Editing a nanobody against an AAA family ATPase

The starting design is a nanobody of 123 residues, modelled against a mostly helical surface of an AAA family ATPase from Pseudomonadaceae. All structures, and all judgements of whether an edit strengthens, weakens or preserves binding, are computed rather than measured.

The target sequence: MSTYIAIEGPKGCGKSTLLERLPQRLRDYGMTVALLCPTRPIPEPHPLERLAAGSDDDALRERLYAARSNYHARRVPQDAQVILGDRSILTSYATRWGRAPAGQKRQYIARVDALENLIGLPDHVIQLNVPEAHLLTRLQARHERNYGRHDETPERLRSVLAAYRELRDRGSELGLGSIVWHDIDADAPPAVVLARVVVRILGILGRSGGKPREPLLACRA

The starting nanobody: QVQLVESGGGLAKPGGSLRLSCVATGTVGTIYFAGWYRQAPGKDRELVAEIVTGDFTRYADSVKGRFTISRDDAKNAVYLQMSDLKSEDTAVYYCNIFLEKEYGNIVDDVYYWGQGTRVTVSS

Here is the predicted structure of the unmutated complex.
Amino acid sequence: MSTYIAIEGPKGCGKSTLLERLPQRLRDYGMTVALLCPTRPIPEPHPLERLAAGSDDDALRERLYAARSNYHARRVPQDAQVILGDRSILTSYATRWGRAPAGQKRQYIARVDALENLIGLPDHVIQLNVPEAHLLTRLQARHERNYGRHDETPERLRSVLAAYRELRDRGSELGLGSIVWHDIDADAPPAVVLARVVVRILGILGRSGGKPREPLLACRA
Amino acid sequence: QVQLVESGGGLAKPGGSLRLSCVATGTVGTIYFAGWYRQAPGKDRELVAEIVTGDFTRYADSVKGRFTISRDDAKNAVYLQMSDLKSEDTAVYYCNIFLEKEYGNIVDDVYYWGQGTRVTVSS
């Protein structure tokens, strides 16, 4: 049975740098790891990729992201010990959170679930935390603006951060109470962040509990 | 301030054994994981062994079955038991520890490196 662990965090938190090394580091400890990248474009030509690229229609774009999610979820190996997520369905909830009326957040989640119906919820979320001020500085310093849209603005960043906070704090009310959240201070050098995440994940898989401070017993290999 | 004190290096004959020790002293918090790296003359530093928990270890292929890493949290110590030594094991061995460090009211996680201990395997 696989454990689904999703890495979440806003743009500028260092998630891509972490994911370059994290899968192999876990495999070095003997884990079988499958990657799940639900927002990655479908590798073959897909009609929705073309149609959504030429459209501002939110519903069409929502269908595109659902097609991506379902495509990748269908292809993830089911026999790996760890499914390591580069994001999760929570990213889909958070991205348009502010567009759902306050009294309709549960209904919005249900709609996303109906569209992205293969991925499921992660068992664990590793939340990469960087202070908002540092994220804004990193975004302003980015030279190329590969964001492609308004989603790199301070207002957008704050909206996404607020959405994740609400999804976490009100998880039981929103039907998300099964998710275990793990905070990682990611305002640190990449090697330190990688080590923190590895320690946390091995703790989850070894069932050593929250903080990986348990004495290590001598292992005869 | 944390200091790593490495010991146990020296001269060995092929087929022999050595036990390397690395003890962390000072304001040591929780040791999350620890390992040994080595560097032979003219080569890059390479991983030898690393331990996080008693169930999670990793070894370089060249030392599997011959070397065993262990730790003693009560002593803040990490050990490398080297058996069936070969001439290609000749190197400077460095302890590497990732640990929780306290600065007054602040807790942070820090990598530390030892100064190295020389291992020479020759007939």

Numbering is sequential along each chain, not by an antibody scheme. The binder's CDR2 loop sets Val52 and Phe56 against target Tyr29 and Leu202, while its Glu50 and Arg58 form salt bridges with target Arg25 and Asp28, respectively. In CDR1, Tyr32 and Phe33 cover target Val199. In CDR3, Phe98 and Tyr111 lie against target Val192 and Ala195, and Asp108 and Asp109 pair with target Arg196. Each trial edits the best design so far, called the template, and is compared with it.

True or false: would I106R boost affinity for the target? False; predicted affinity falls sharply. Binder Ile106, in CDR3, has no lasting contact with the target, yet with arginine there the binder cannot be placed reliably. The contacts do not explain the loss, and the edit is dropped.

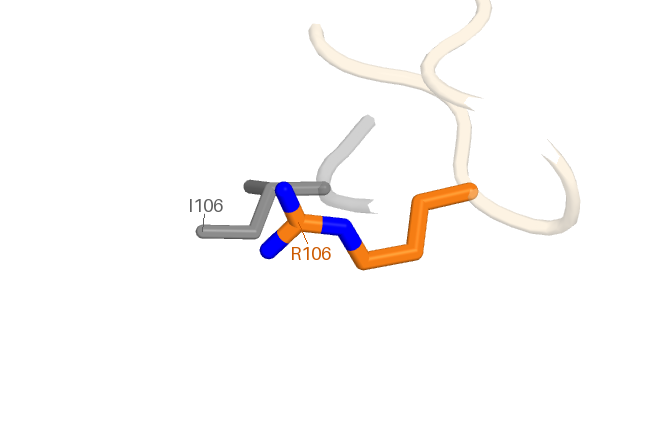
I106R laid onto the template's pose, with the old side chain gray and the new one orange; target residues, blue in close-ups, are too distant to appear. The close-ups each come from a single predicted structure, whose polar contacts are dashed; the discussion ignores those that don't recur across predictions.

Is F33Y/Y111F favourable or unfavourable for binding? Strongly unfavourable, by prediction. Binder Phe33 rests on target Ala195 and Val199, and binder Tyr111 on target Val192 and Ala195. One ring gains a hydroxyl, the other loses one, and no dependable pose results. This trial alone cannot assign the blame, and the template stands.

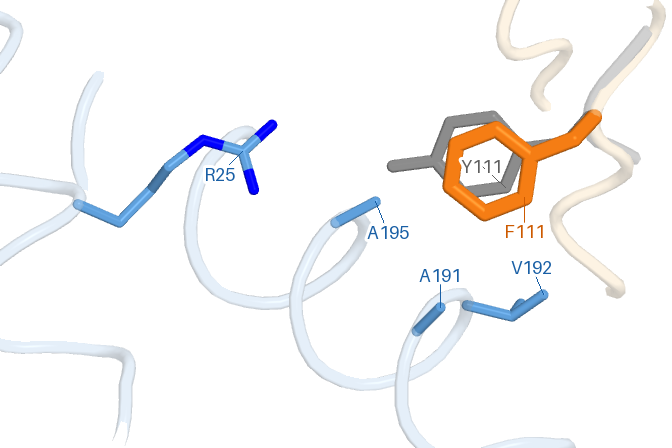
Y111F laid onto the template's pose, beside target Arg25, Ala191, Val192 and Ala195.

Is the I51L variant worth pursuing? No, it is predicted to bind far worse. Binder Ile51 makes no consistent target contact, and the variant's placement is uncertain. Moving a side-chain branch might disturb its CDR2 neighbours Glu50 and Val52, which do meet the target. Isoleucine stays.

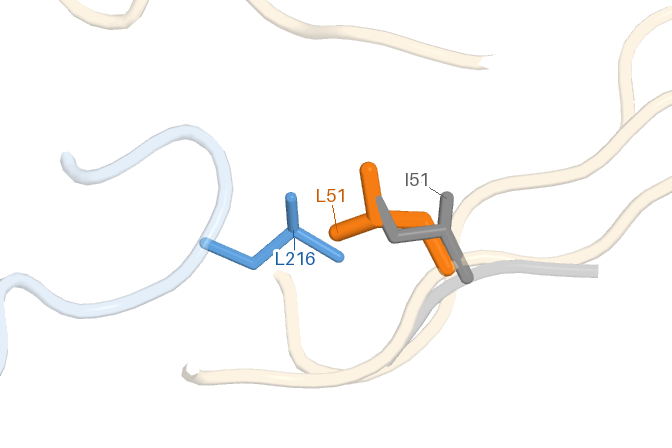
I51L, shown with target Leu216.

Does F33V/Y103R make the binder less effective? Yes, modelled binding is much weaker. Valine replaces the CDR1 ring that covers target Ala195 and Val199, while arginine adds charge at a CDR3 position without stable contact. No convincing complex emerges, and either edit could be responsible. Neither is kept.

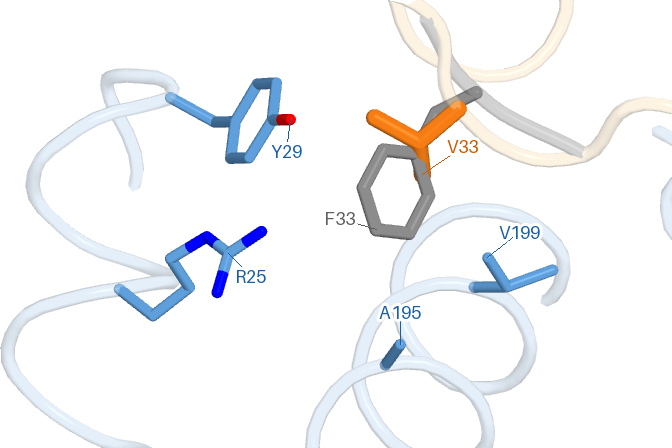
F33V laid onto the template's pose, with target Arg25, Tyr29, Ala195 and Val199.

Can you tell me whether Y111F alone damages the interface? No, it is predicted to benefit binding. The pose shifts, and the binder's ring reaches target Ala191 while keeping Val192 and Ala195. These nonpolar side chains offer a hydroxyl no partner, which may explain the preference for phenylalanine. The variant becomes the template, and its gain points to F33Y as the trouble in the earlier pair.

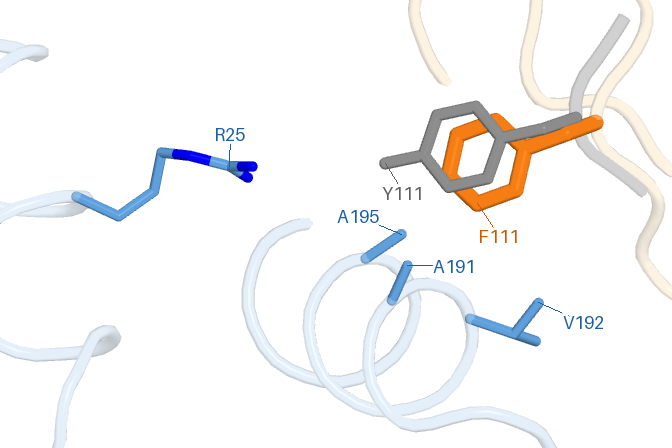
Y111F beside target Arg25, Ala191, Val192 and Ala195.

Is it true that V110D would raise affinity? True, computed affinity goes up. In CDR3, Val110 has no regular contact, whereas Asp110 grazes target Val192. Elsewhere, binder Phe33 gains contact with target Val198, and binder Asp108 loses its salt bridge to target Arg196. The benefit may therefore be indirect. The edit is carried forward.

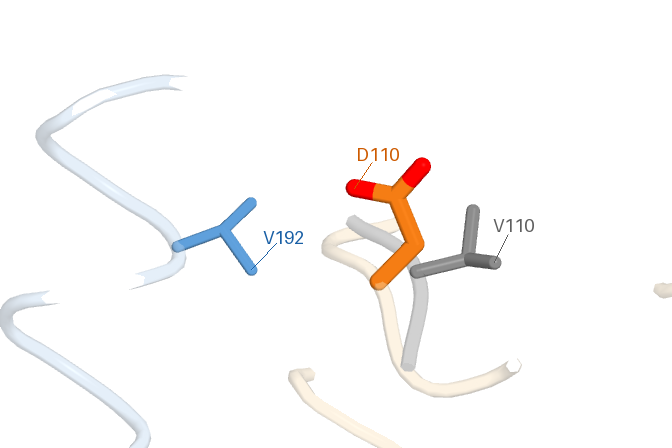
V110D beside target Val192.

Would you call I31V/D55G favourable or unfavourable? Favourable for predicted binding. The edits trim a CDR1 side chain and remove a negative charge from CDR2, where glycine allows more backbone freedom. Neither position holds the target before or after, so contacts leave the gain unexplained. Both edits join the template.

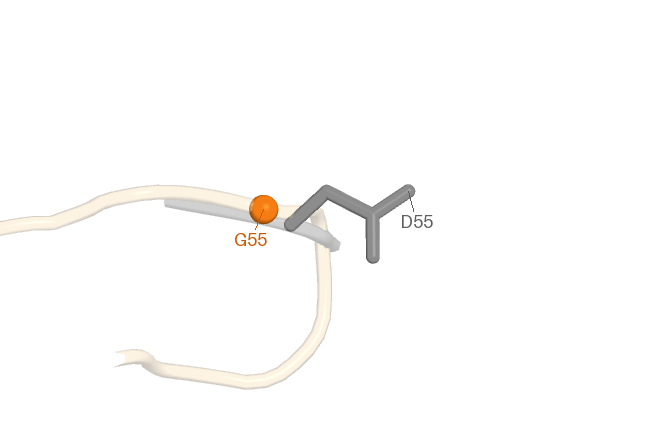
D55G, with no target residue near enough to draw.

Is V52Y/D109W worth pursuing for binding? No, it is expected to bind much worse. Binder Val52 fits against target Tyr29 and Leu202, and binder Asp109 forms a salt bridge with target Arg196. The variant has no trustworthy pose. Tyrosine may crowd the first site, and tryptophan cannot supply the charge at the second. Both edits are discarded.

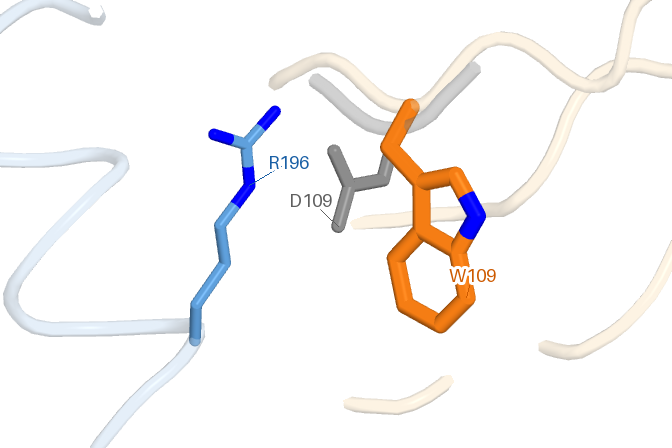
D109W laid onto the template's pose, beside target Arg196.

Does A34M/F98Y render the binder less effective? No, it is predicted to bind more effectively. Binder position 34, in CDR1, has no persistent contact either way. Binder Phe98 by now touches target Val192, Ala195 and Val199, and Tyr98 keeps the latter two. Binder Asp109 loses its packing against target Arg196 but retains the salt bridge. These contacts do not account for the gain, and both edits are kept without separate credit.

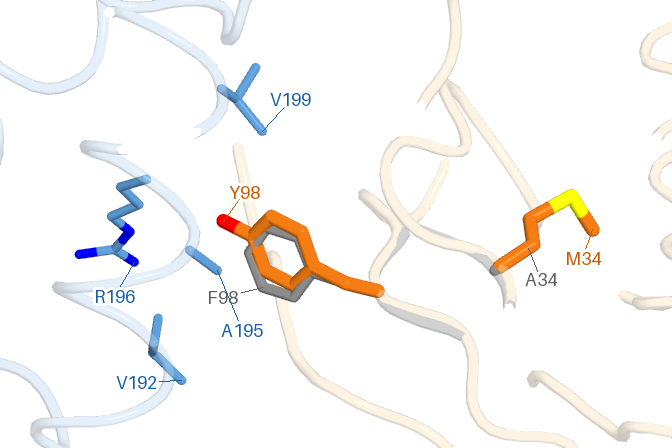
F98Y and A34M, with the old binder laid onto the new pose, near target Val192, Ala195, Arg196 and Val199.

Could you say whether E100W/N105P harms the interface? Yes, predicted binding suffers badly. Neither original CDR3 residue engages the target steadily. Nor does Trp100, while Pro105 only brushes target Ala218. A bulky ring or a rigid proline might reshape the loop, but the contacts give no clear cause. The template is unchanged.

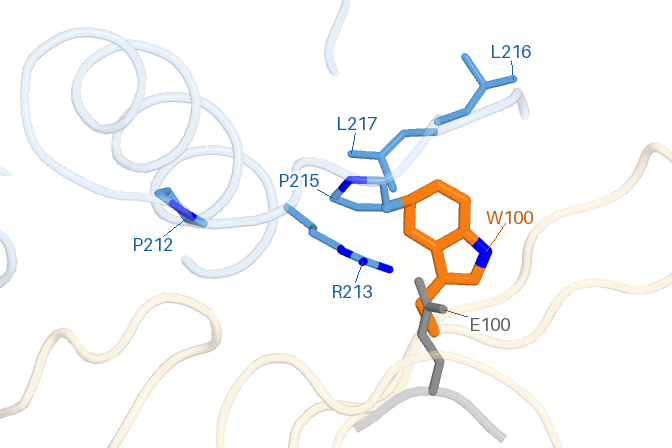
E100W with target Pro212, Arg213, Pro215, Leu216 and Leu217.

True or false: would F33T/F56D increase affinity? False; modelled affinity drops steeply. Binder Phe33 covers target Ala195, Val198 and Val199, and binder Phe56 lies against target Tyr29, Met31 and Leu202. With smaller, polar replacements, no reliable pose is found, plausibly because hydrophobic packing is lost at one or both sites. The pair is set aside.

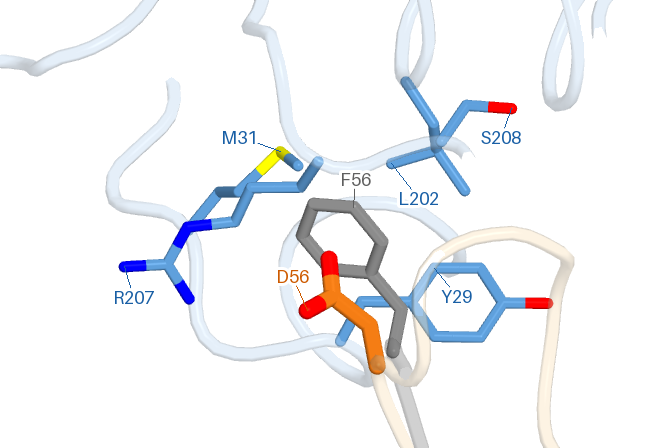
F56D laid onto the template's pose, with target Tyr29, Met31, Leu202, Arg207 and Ser208.

Is G29R/F33I favourable or unfavourable? Favourable, as computed. Binder position 29, in CDR1, makes no sustained contact before or after. The pose shifts, and binder Ile33 keeps target Ala195 and Val199 while releasing Val198. A ring thus seems unnecessary here if a sizeable nonpolar side chain remains, though either edit could supply the gain. Both enter the template.

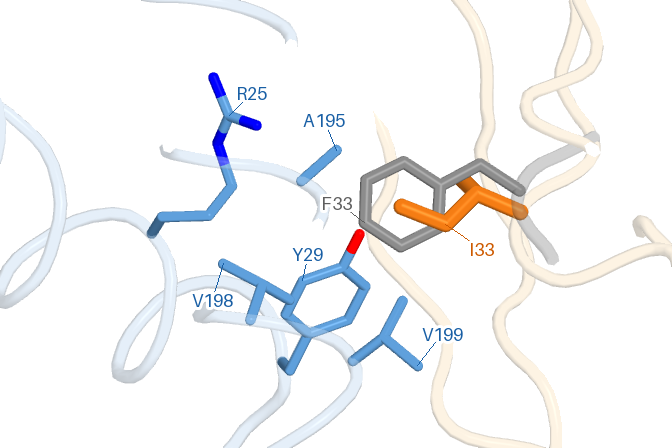
F33I with target Arg25, Tyr29, Ala195, Val198 and Val199.

Is the F56I/F111M variant worth taking further? No, its predicted binding is far poorer. Binder Phe56 meets target Tyr29, Met31 and Leu202, and binder Phe111 meets target Ala191, Val192 and Ala195. Both replacements are hydrophobic, yet the binder's placement becomes uncertain, suggesting that at least one site needs a broad, flat ring. Both phenylalanines stay.

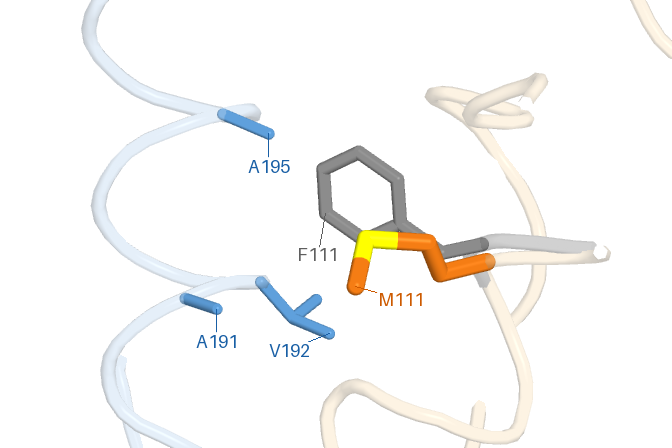
F111M laid onto the template's pose, beside target Ala191, Val192 and Ala195.

Can you say whether T57M damages the interface? No, binding is expected to hold at about the same level. Threonine and methionine at this CDR2 position both only skim target Asp28 and Tyr29, so the extra length seems to add little. The template keeps threonine.

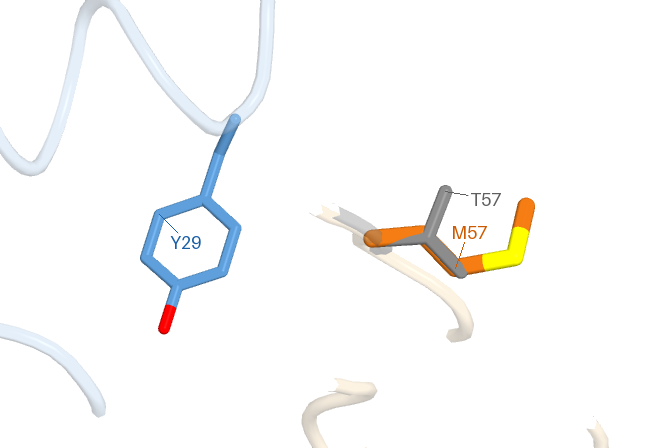
T57M near target Tyr29, with the old binder laid onto the new pose.

The best design overall carries G29R/I31V/F33I/A34M/D55G/F98Y/V110D/Y111F. It is predicted to bind far better than the start, and its interface is modelled with confidence.

Its sequence: QVQLVESGGGLAKPGGSLRLSCVATGTVRTVYIMGWYRQAPGKDRELVAEIVTGGFTRYADSVKGRFTISRDDAKNAVYLQMSDLKSEDTAVYYCNIYLEKEYGNIVDDDFYWGQGTRVTVSS

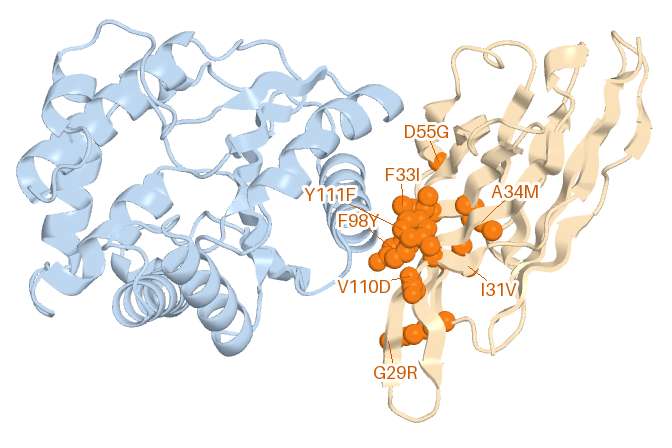
The final complex, with the target pale blue, the binder pale orange and side chains that differ from the start as orange spheres.

What does this target want from a binder? The predictions favour hydrophobic cover along the target helix from Ala191 to Val199, supplied by binder Tyr32, Ile33, Tyr98 and Phe111, with phenylalanine preferred to tyrosine at 111. They also favour keeping the binder's compact Val52 and aromatic Phe56 against target Tyr29 and Leu202. Polar contacts complete the interface: binder Glu50 hydrogen-bonds to target Tyr29, binder Asp109 pairs with target Arg196, and binder Arg58 pairs with target Asp28 despite the like charge of target Arg25 nearby.

The predictions discourage tyrosine at binder position 33. Judging only from paired edits, they also caution against small residues at 33, bulk at 52, and losing the rings at 56 and 111 or the charge at 109. Positions without steady contact need care too, since I51L, I106R and E100W/N105P all sharply weaken predicted binding.